# Nanobody design against a DUF1840 domain-containing protein

The target is a DUF1840 domain-containing protein from Betaproteobacteria.

Target sequence: MLVKFTSSTSGQIMMFAPVARQLLEIVGKDCNARGVITTEQLPDAIHRLREASADAKNPDHAEAVSPDENEDAKESVHVGLGQRAYPLIELLEWTRKEDGYVLWEASGDF

Starting nanobody, numbered sequentially: QVQLVETGGGLVQPGGSLRLSCTASGFNVKNYDTTWYRQAPGKQRELVAVIRPEGDRPNYTDSVRGRFTISRDNTKNMVYLQMNSLKPEDTAVYYCNVPKGKSWGQGTQVTVSS

Predicted starting complex, target first:
């Protein structure tokens, strides 16, 4: 399942639903089929995504509280968070500069 | 010159309903995103709902999903916000806006109180 993020002022990006869920949960959003990150929410959303990406690179932070997901299949998720978040962070930052908002849509809840 | 006038606010009990209207002049609402915002005392203005020019797939902020419905009447050049299952936290001044909306109108007060 693909999730499309569309900026009211910039471009759009697409990502797979598991990645989109992870990022939207960090932002504090429920993963409904459609939603919005409002103009007023953009600063906080960017901040949360940047902090989560930094925590992934600094494992002595709160991210290290889940050691049970150590070496097996979770390392690719843990290592890749910053890279997976970057396209959305960039879209949000460009949108913020223009006082826009970002919509998302998918074929169903995810 | 673009103008948007909000009406339909009032006092309502929790669980009640109101329909807000946004009357546009100086442009056709069908050609722009139209958004509803609200601002409670001491809080930032927040986006509530958006209807796109295509008009068929509105978006809502999480706090109002399933309770509010944005719609548009191109014949009357109006946009509506149907608010159901109102809660005290919905108390705010409600504004409608378009992308060229550099100034905000007076809005319409919605008060949800027992």
């Amino acid at each position: 399942m693909l999730v499309k993020f569309t900026s009211s002022t910039s471009g759009q990006i697409m990502m797979f639903a598991p990645v989109a869920r992870q990022l939207l949960e960090i932002v504090g959003k429920d993963c409904n089929a459609r939603g919005v990150i409002t103009t007023e929410q953009l600063p906080d959303a960017i901040h949360r995504l940047r902090e989560a990406s930094a925590d992934a690179k600094n494992p002595d932070h709160a991210e290290a509280v889940s050691p049970d997901e150590n070496e097996d299949a979770k390392e690719s998720v843990h290592v890749g968070l910053g890279q997976r978040a970057y396209p959305l962070i960039e879209l949000l930052e460009w949108t913020r500069k223009e006082d826009g908002y970002v919509l998302w849509e998918a074929s169903g809840d995810f | 010159q673009v103008q948007l006038v909000e009406t339909g606010g009032g006092l309502v009990q929790p669980g009640g309903s109101l329909r807000l209207s946004c009357t546009a002049s100086g442009f056709n609402v069908k050609n722009y995103d139209t958004t509803w915002y609200r601002q409670a005392p001491g809080k930032q203005r927040e986006l509530v709902a958006v209807i796109r020019p295509e008009g068929d797939r509105p978006n809502y902020t999480d706090s109002v999903r399933g309770r509010f419905t944005i719609s548009r009447d191109n014949t009357k050049n109006m946009v509506y916000l149907q608010m159901n299952s109102l809660k005290p936290e919905d108390t705010a001044v409600y504004y409608c806006n378009v992308p060229k909306g550099k100034s905000w109108g007076q809005g319409t007060q919605v008060t949800v109180s027992s």

All structures and binding effects here are computed, and only experiments could confirm them.

## Asp33 to Asn, Arg52 to Met, Asn59 to Gln

Problem: These substitutions alter the binder's CDR1 and CDR2 loops. The parent sequence, meaning the best design so far, has no reliable placement on the target. True or false: predicted binding weakens.

Solution: True. The mutant also lacks a reliable placement, so contacts cannot explain the decline.

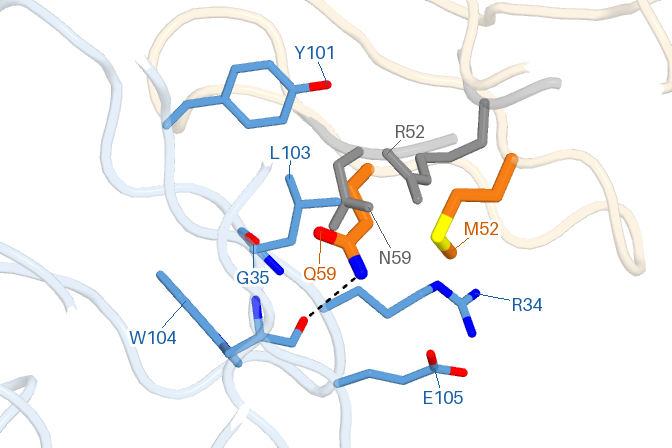
Asn59 to Gln and Arg52 to Met near target Arg34, Tyr101 and Leu103, with old side chains gray, new ones orange and target residues blue. The close-ups each come from a single predicted structure, whose polar contacts are dashed; the text follows the consensus of the predictions, so the two can differ.

## Val50 to Met, Arg52 to His

Problem: Neither CDR2 residue has an established partner. Do these substitutions compromise predicted recognition?

Solution: Yes. The complex remains uncertain, leaving the cause unclear.

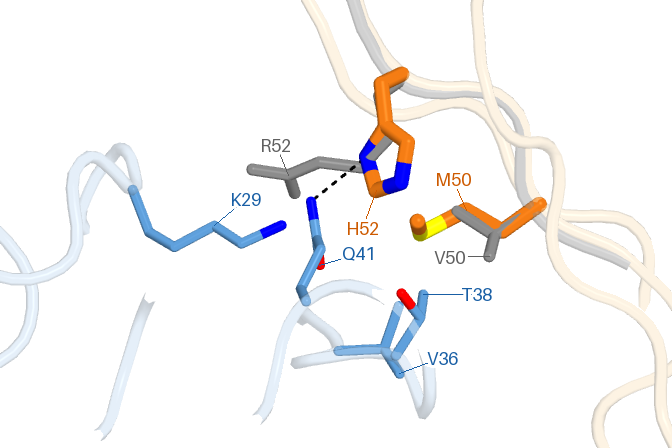
Val50 to Met and Arg52 to His with target Lys29, Val36, Thr38 and Gln41, the old binder overlaid on the new pose.

## Asp33 to Ser, Arg57 to His

Problem: CDR1 loses an acid and CDR2 an arginine, neither with known contacts. How is predicted binding affected?

Solution: Negatively. Again, there is no trustworthy interface to interpret.

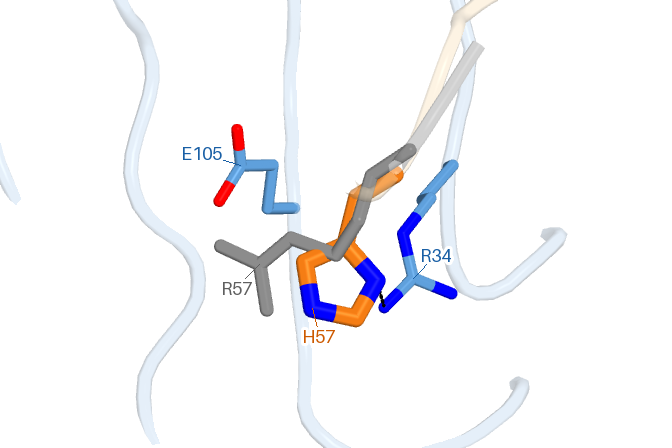
Arg57 to His near target Arg34 and Glu105.

## Arg57 to Leu

Problem: The same CDR2 arginine becomes nonpolar. Does the modelled complex tighten or loosen?

Solution: It tightens, and this mutant becomes the parent sequence. The binder now docks confidently, with Leu57 against target Arg34. Leucine probably avoids repulsion between two arginines while fitting against the hydrocarbon part of the target's side chain.

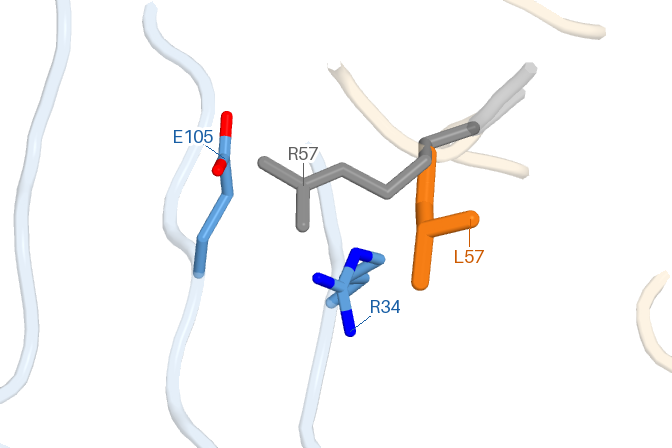
Arg57 to Leu near target Arg34 and Glu105.

## Asn59 to Thr

Problem: In CDR2, Asn59 touches target Arg34 and Leu103 and hydrogen-bonds to the target backbone at Gly35 and Trp104. True or false: threonine lowers predicted affinity.

Solution: False; it is about the same, and the parent sequence stays. Thr59 rests against target Gly35, Val36 and Leu103, perhaps trading hydrogen bonds for comparable packing. Binder Glu46 also approaches the like-charged target Glu40.

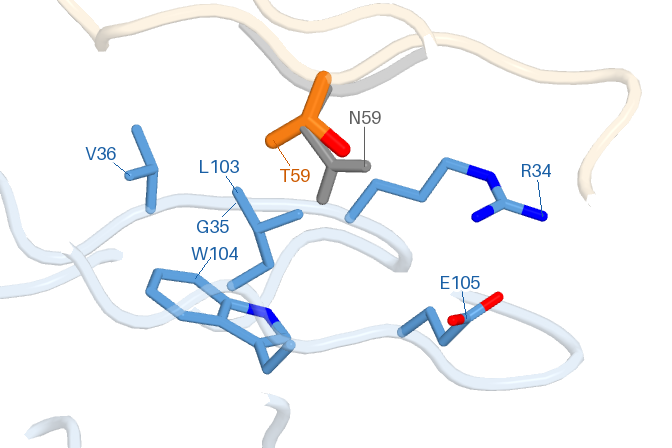
Asn59 to Thr near target Gly35, Val36, Leu103 and Trp104.

## Asp33 to Asn, Val50 to Ile, Leu57 to Glu

Problem: Asp33 hydrogen-bonds to target Tyr101, Val50 meets target Tyr101 and Leu103, and Leu57 touches target Arg34. Is modelled recognition compromised?

Solution: Yes, and the docking becomes uncertain. Glutamate might be expected to suit arginine, but three simultaneous substitutions obscure its individual effect.

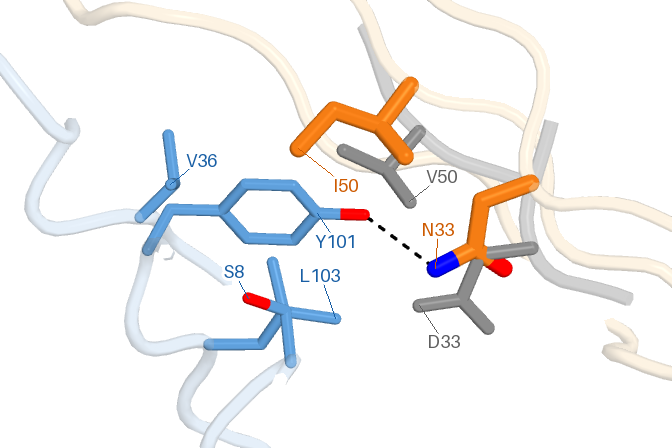
Val50 to Ile and Asp33 to Asn near target Tyr101 and Leu103.

## Asn28 to Thr, Asn59 to Thr

Problem: Asn28 in CDR1 has no lasting target contact, while Asn59 bonds to the target backbone. What happens to predicted binding?

Solution: Very little, so neither substitution is kept. Thr28 makes no stable contact, and Thr59 again meets target Gly35, Val36 and Leu103.

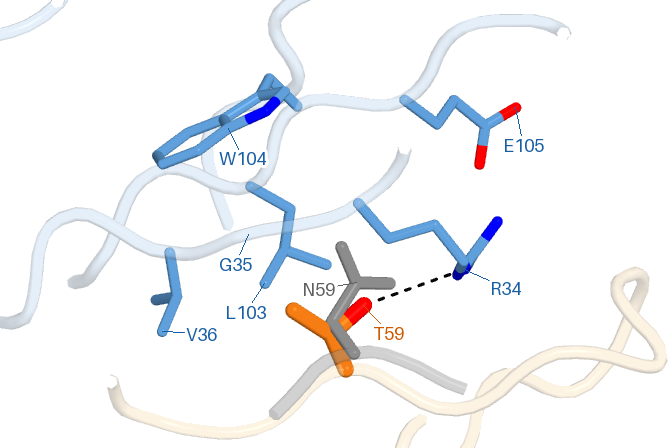
Asn59 to Thr beside target Gly35, Val36 and Leu103.

## Arg52 to Ser, Leu57 to Phe

Problem: Arg52 lies against target Leu103, and Leu57 against target Arg34. Is the computed complex tighter or looser?

Solution: Much looser, with no dependable docking. Serine may be too short to cover target Leu103, or phenylalanine too bulky; the two effects cannot be separated.

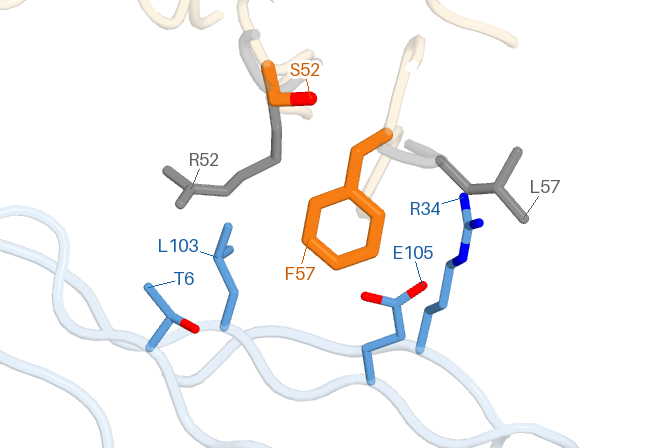
Leu57 to Phe and Arg52 to Ser near target Arg34, Leu103 and Glu105.

## Val50 to Phe

Problem: Val50 nestles against target Tyr101 and Leu103. True or false: with phenylalanine here, predicted binding falls below that of the parent sequence.

Solution: True, by a large margin, and the binder loses its defined placement. The space probably suits only a small side chain, consistent with the poorer mutants containing methionine or isoleucine here.

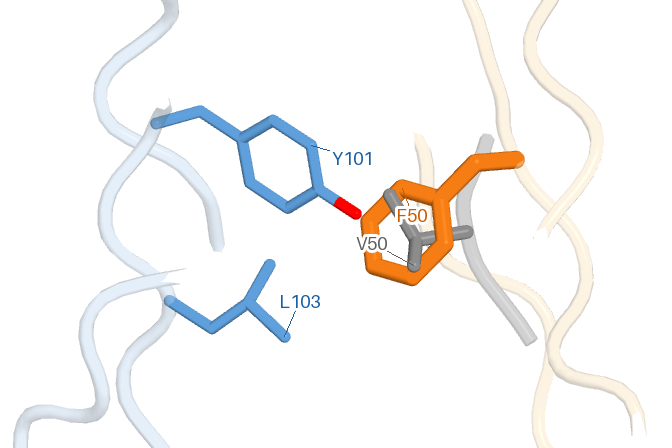
Val50 to Phe near target Tyr101 and Leu103.

## Arg52 to His, Pro99 to Tyr

Problem: Arg52 touches target Leu103, and Pro99 in CDR3 touches target Tyr101. Does predicted recognition suffer?

Solution: Yes, severely, and no convincing complex remains. Histidine may lack arginine's reach, while tyrosine could crowd the interface or reshape CDR3.

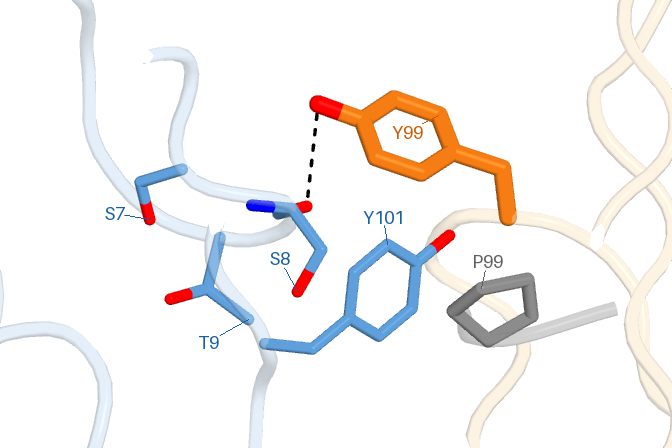
Pro99 to Tyr near target Ser8, Thr9 and Tyr101.

## Asn28 to Thr, Lys30 to Ser, Asn59 to Thr

Problem: Neither CDR1 residue, Asn28 or Lys30, engages the target steadily; Asn59 bonds to its backbone. How does modelled binding respond?

Solution: It hardly changes, and the parent sequence stays. Thr59 repeats its packing and hydrogen-bonds to target Arg34, while binder Pro99 leaves target Tyr101. The CDR1 replacements stay unengaged, suggesting tolerant positions.

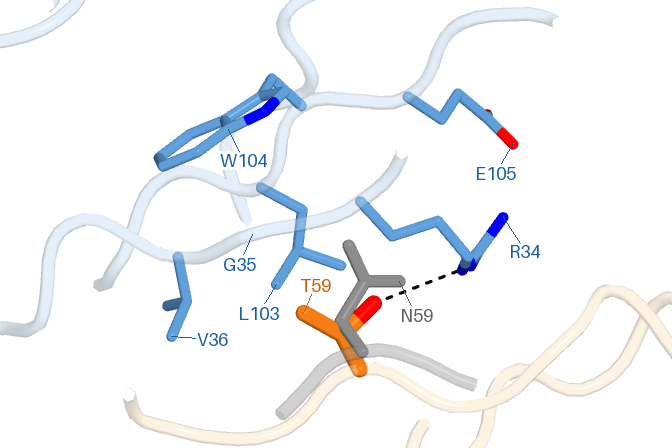
Asn59 to Thr near target Arg34, Gly35, Val36 and Leu103.

## Leu57 to Trp, Pro58 to Tyr

Problem: Leu57 leans on target Arg34, which Pro58 only grazes. Do two aromatic replacements tighten or loosen the modelled complex?

Solution: They loosen it, leaving its geometry uncertain. Added bulk or lost proline rigidity could disturb CDR2.

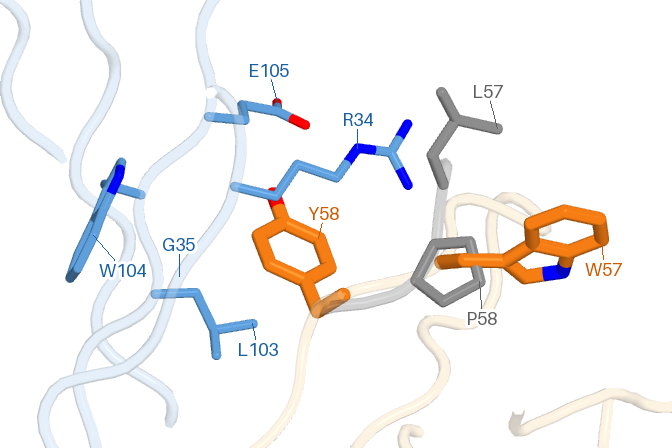
Pro58 to Tyr and Leu57 to Trp near target Arg34 and Glu105.

## Thr34 to Met, Asp56 to Gly, Gly101 to Asn

Problem: Binder Thr34 (CDR1) and Gly101 (CDR3) lack steady target contacts; Asp56 (CDR2) sits near the like-charged target Glu105. True or false: predicted affinity drops.

Solution: False; it rises, and all three enter the parent sequence. None of the new residues contacts the target steadily. Removing Asp56 may relieve repulsion, though its contribution is not isolated.

Elsewhere, target Glu40 gains a backbone hydrogen bond from binder Leu47 and contact with the like-charged binder Glu46. The binder loses its contacts from Leu47 to target Val36, Asn59 to target Trp104, and Arg65 to target Asn32.

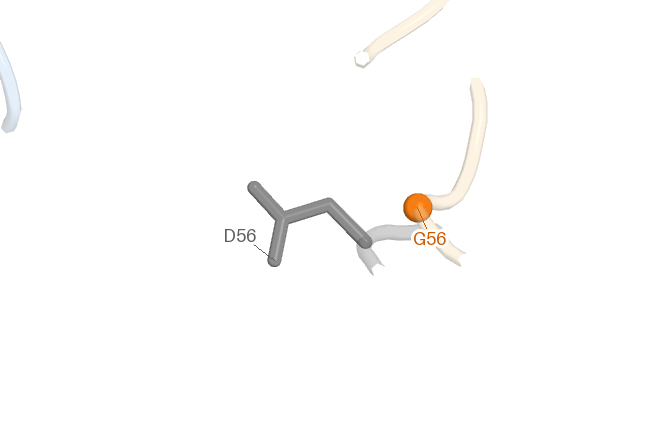
Asp56 to Gly, with no target residue close enough to draw.

## Pro53 to Ala, Asn59 to Thr

Problem: In CDR2, Pro53 has no stable partner, while Asn59 touches target Leu103 and bonds to the backbone of target Gly35. Is predicted recognition compromised?

Solution: No, it improves greatly, and both substitutions are kept. Thr59 contacts target Arg34, Gly35, Val36 and Leu103; Ala53 has no steady contact. Binder Leu47 and Arg65 regain target Val36 and Asn32. However, binder Asp33 loses its bond to target Tyr101, packing against target Glu40 recedes, and binder Arg52 nears the like-charged target Lys4.

Threonine was neutral before, so the gain may depend on Ala53 letting the loop adjust, or on the preceding substitutions.

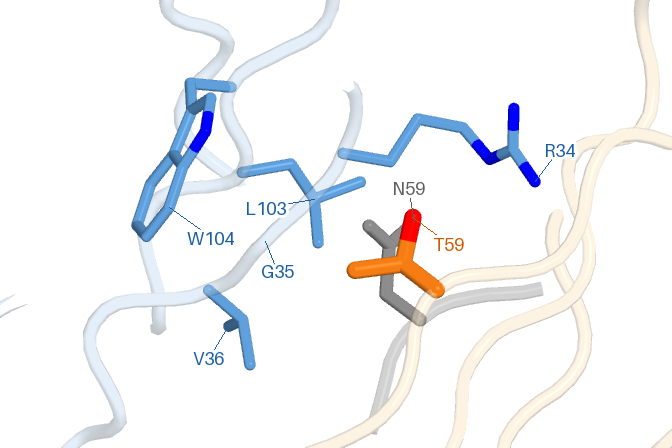
Asn59 to Thr among target Arg34, Gly35, Val36 and Leu103.

## Thr35 to Ser, Leu57 to Tyr

Problem: Thr35 in CDR1 touches target Tyr101, and Leu57 now just brushes target Arg34. How is computed binding affected?

Solution: Negatively. Ser35 loses target Tyr101, plausibly because it lacks threonine's methyl group. Tyr57 only skims target Arg34 and Glu105, and binder Arg52 shifts its packing from target Leu103 to Glu105. Either substitution could be responsible.

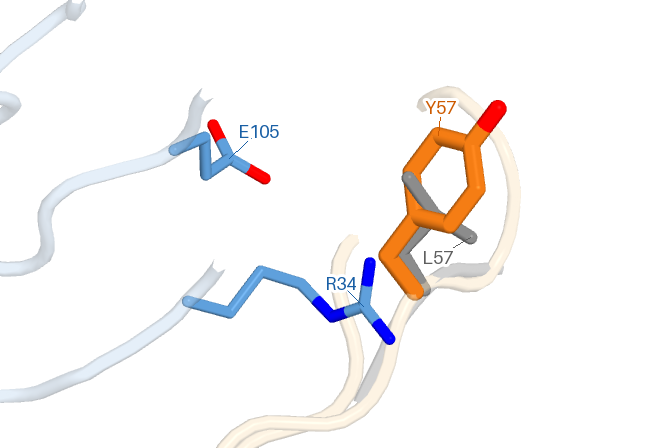
Leu57 to Tyr near target Arg34 and Glu105.

## Pro58 to Ser

Problem: The backbone of Pro58 hydrogen-bonds to target Arg34. Does serine tighten or loosen the modelled complex?

Solution: It loosens it. The bond survives, so contacts do not explain the result; proline may hold CDR2 in a suitable shape.

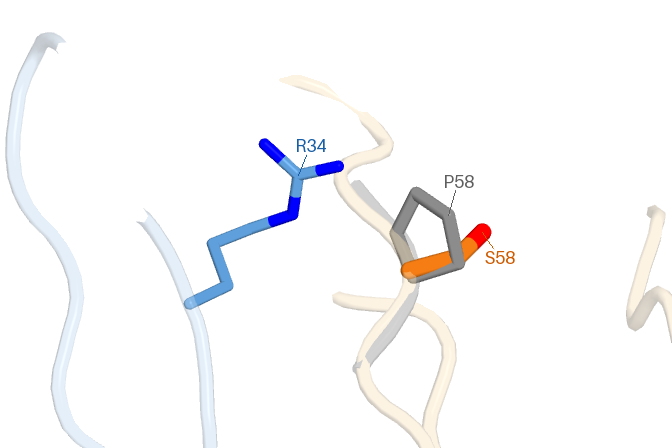
Pro58 to Ser beside target Arg34.

## What the target wants from a binder

The best design carries Thr34 to Met, Pro53 to Ala, Asp56 to Gly, Arg57 to Leu, Asn59 to Thr and Gly101 to Asn. It docks confidently and is predicted to bind far better than the start.

Final sequence: QVQLVETGGGLVQPGGSLRLSCTASGFNVKNYDMTWYRQAPGKQRELVAVIRAEGGLPTYTDSVRGRFTISRDNTKNMVYLQMNSLKPEDTAVYYCNVPKNKSWGQGTQVTVSS

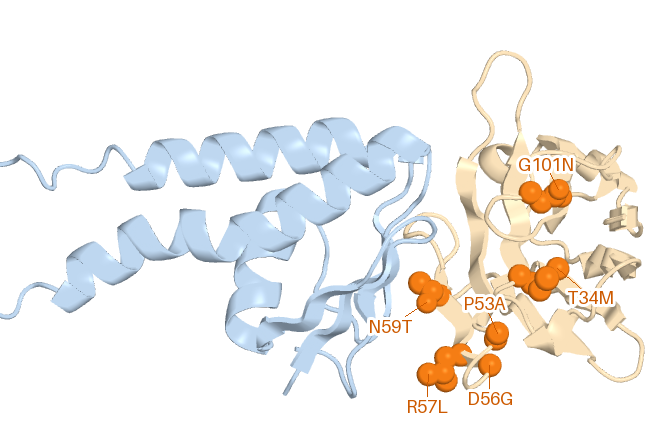
The final complex, with the target pale blue, the binder pale orange and substituted side chains as orange spheres.

The predictions favor modestly sized side chains against the target's strand residues Arg34, Gly35, Val36 and Leu103 and its loop residue Tyr101. Binder Thr35, Leu47, Val50, Thr59 and Thr61 supply this packing, with proline preferred at 58 and leucine at 57.

Long or charged binder residues complete the modelled interface. Arg52 covers target Leu103 and forms a salt bridge with target Glu105, Asp62 pairs with target Lys29, Arg65 bonds to the backbone of target Arg34, and Lys100 touches target Thr9.

The predictions argue against phenylalanine at binder position 50, arginine at 57 and serine at 58. Less certainly, since these changes came in combinations, they discourage replacing Arg52, shrinking Thr35, retaining an acid at 56, or placing aromatic rings at 57, 58 or 99.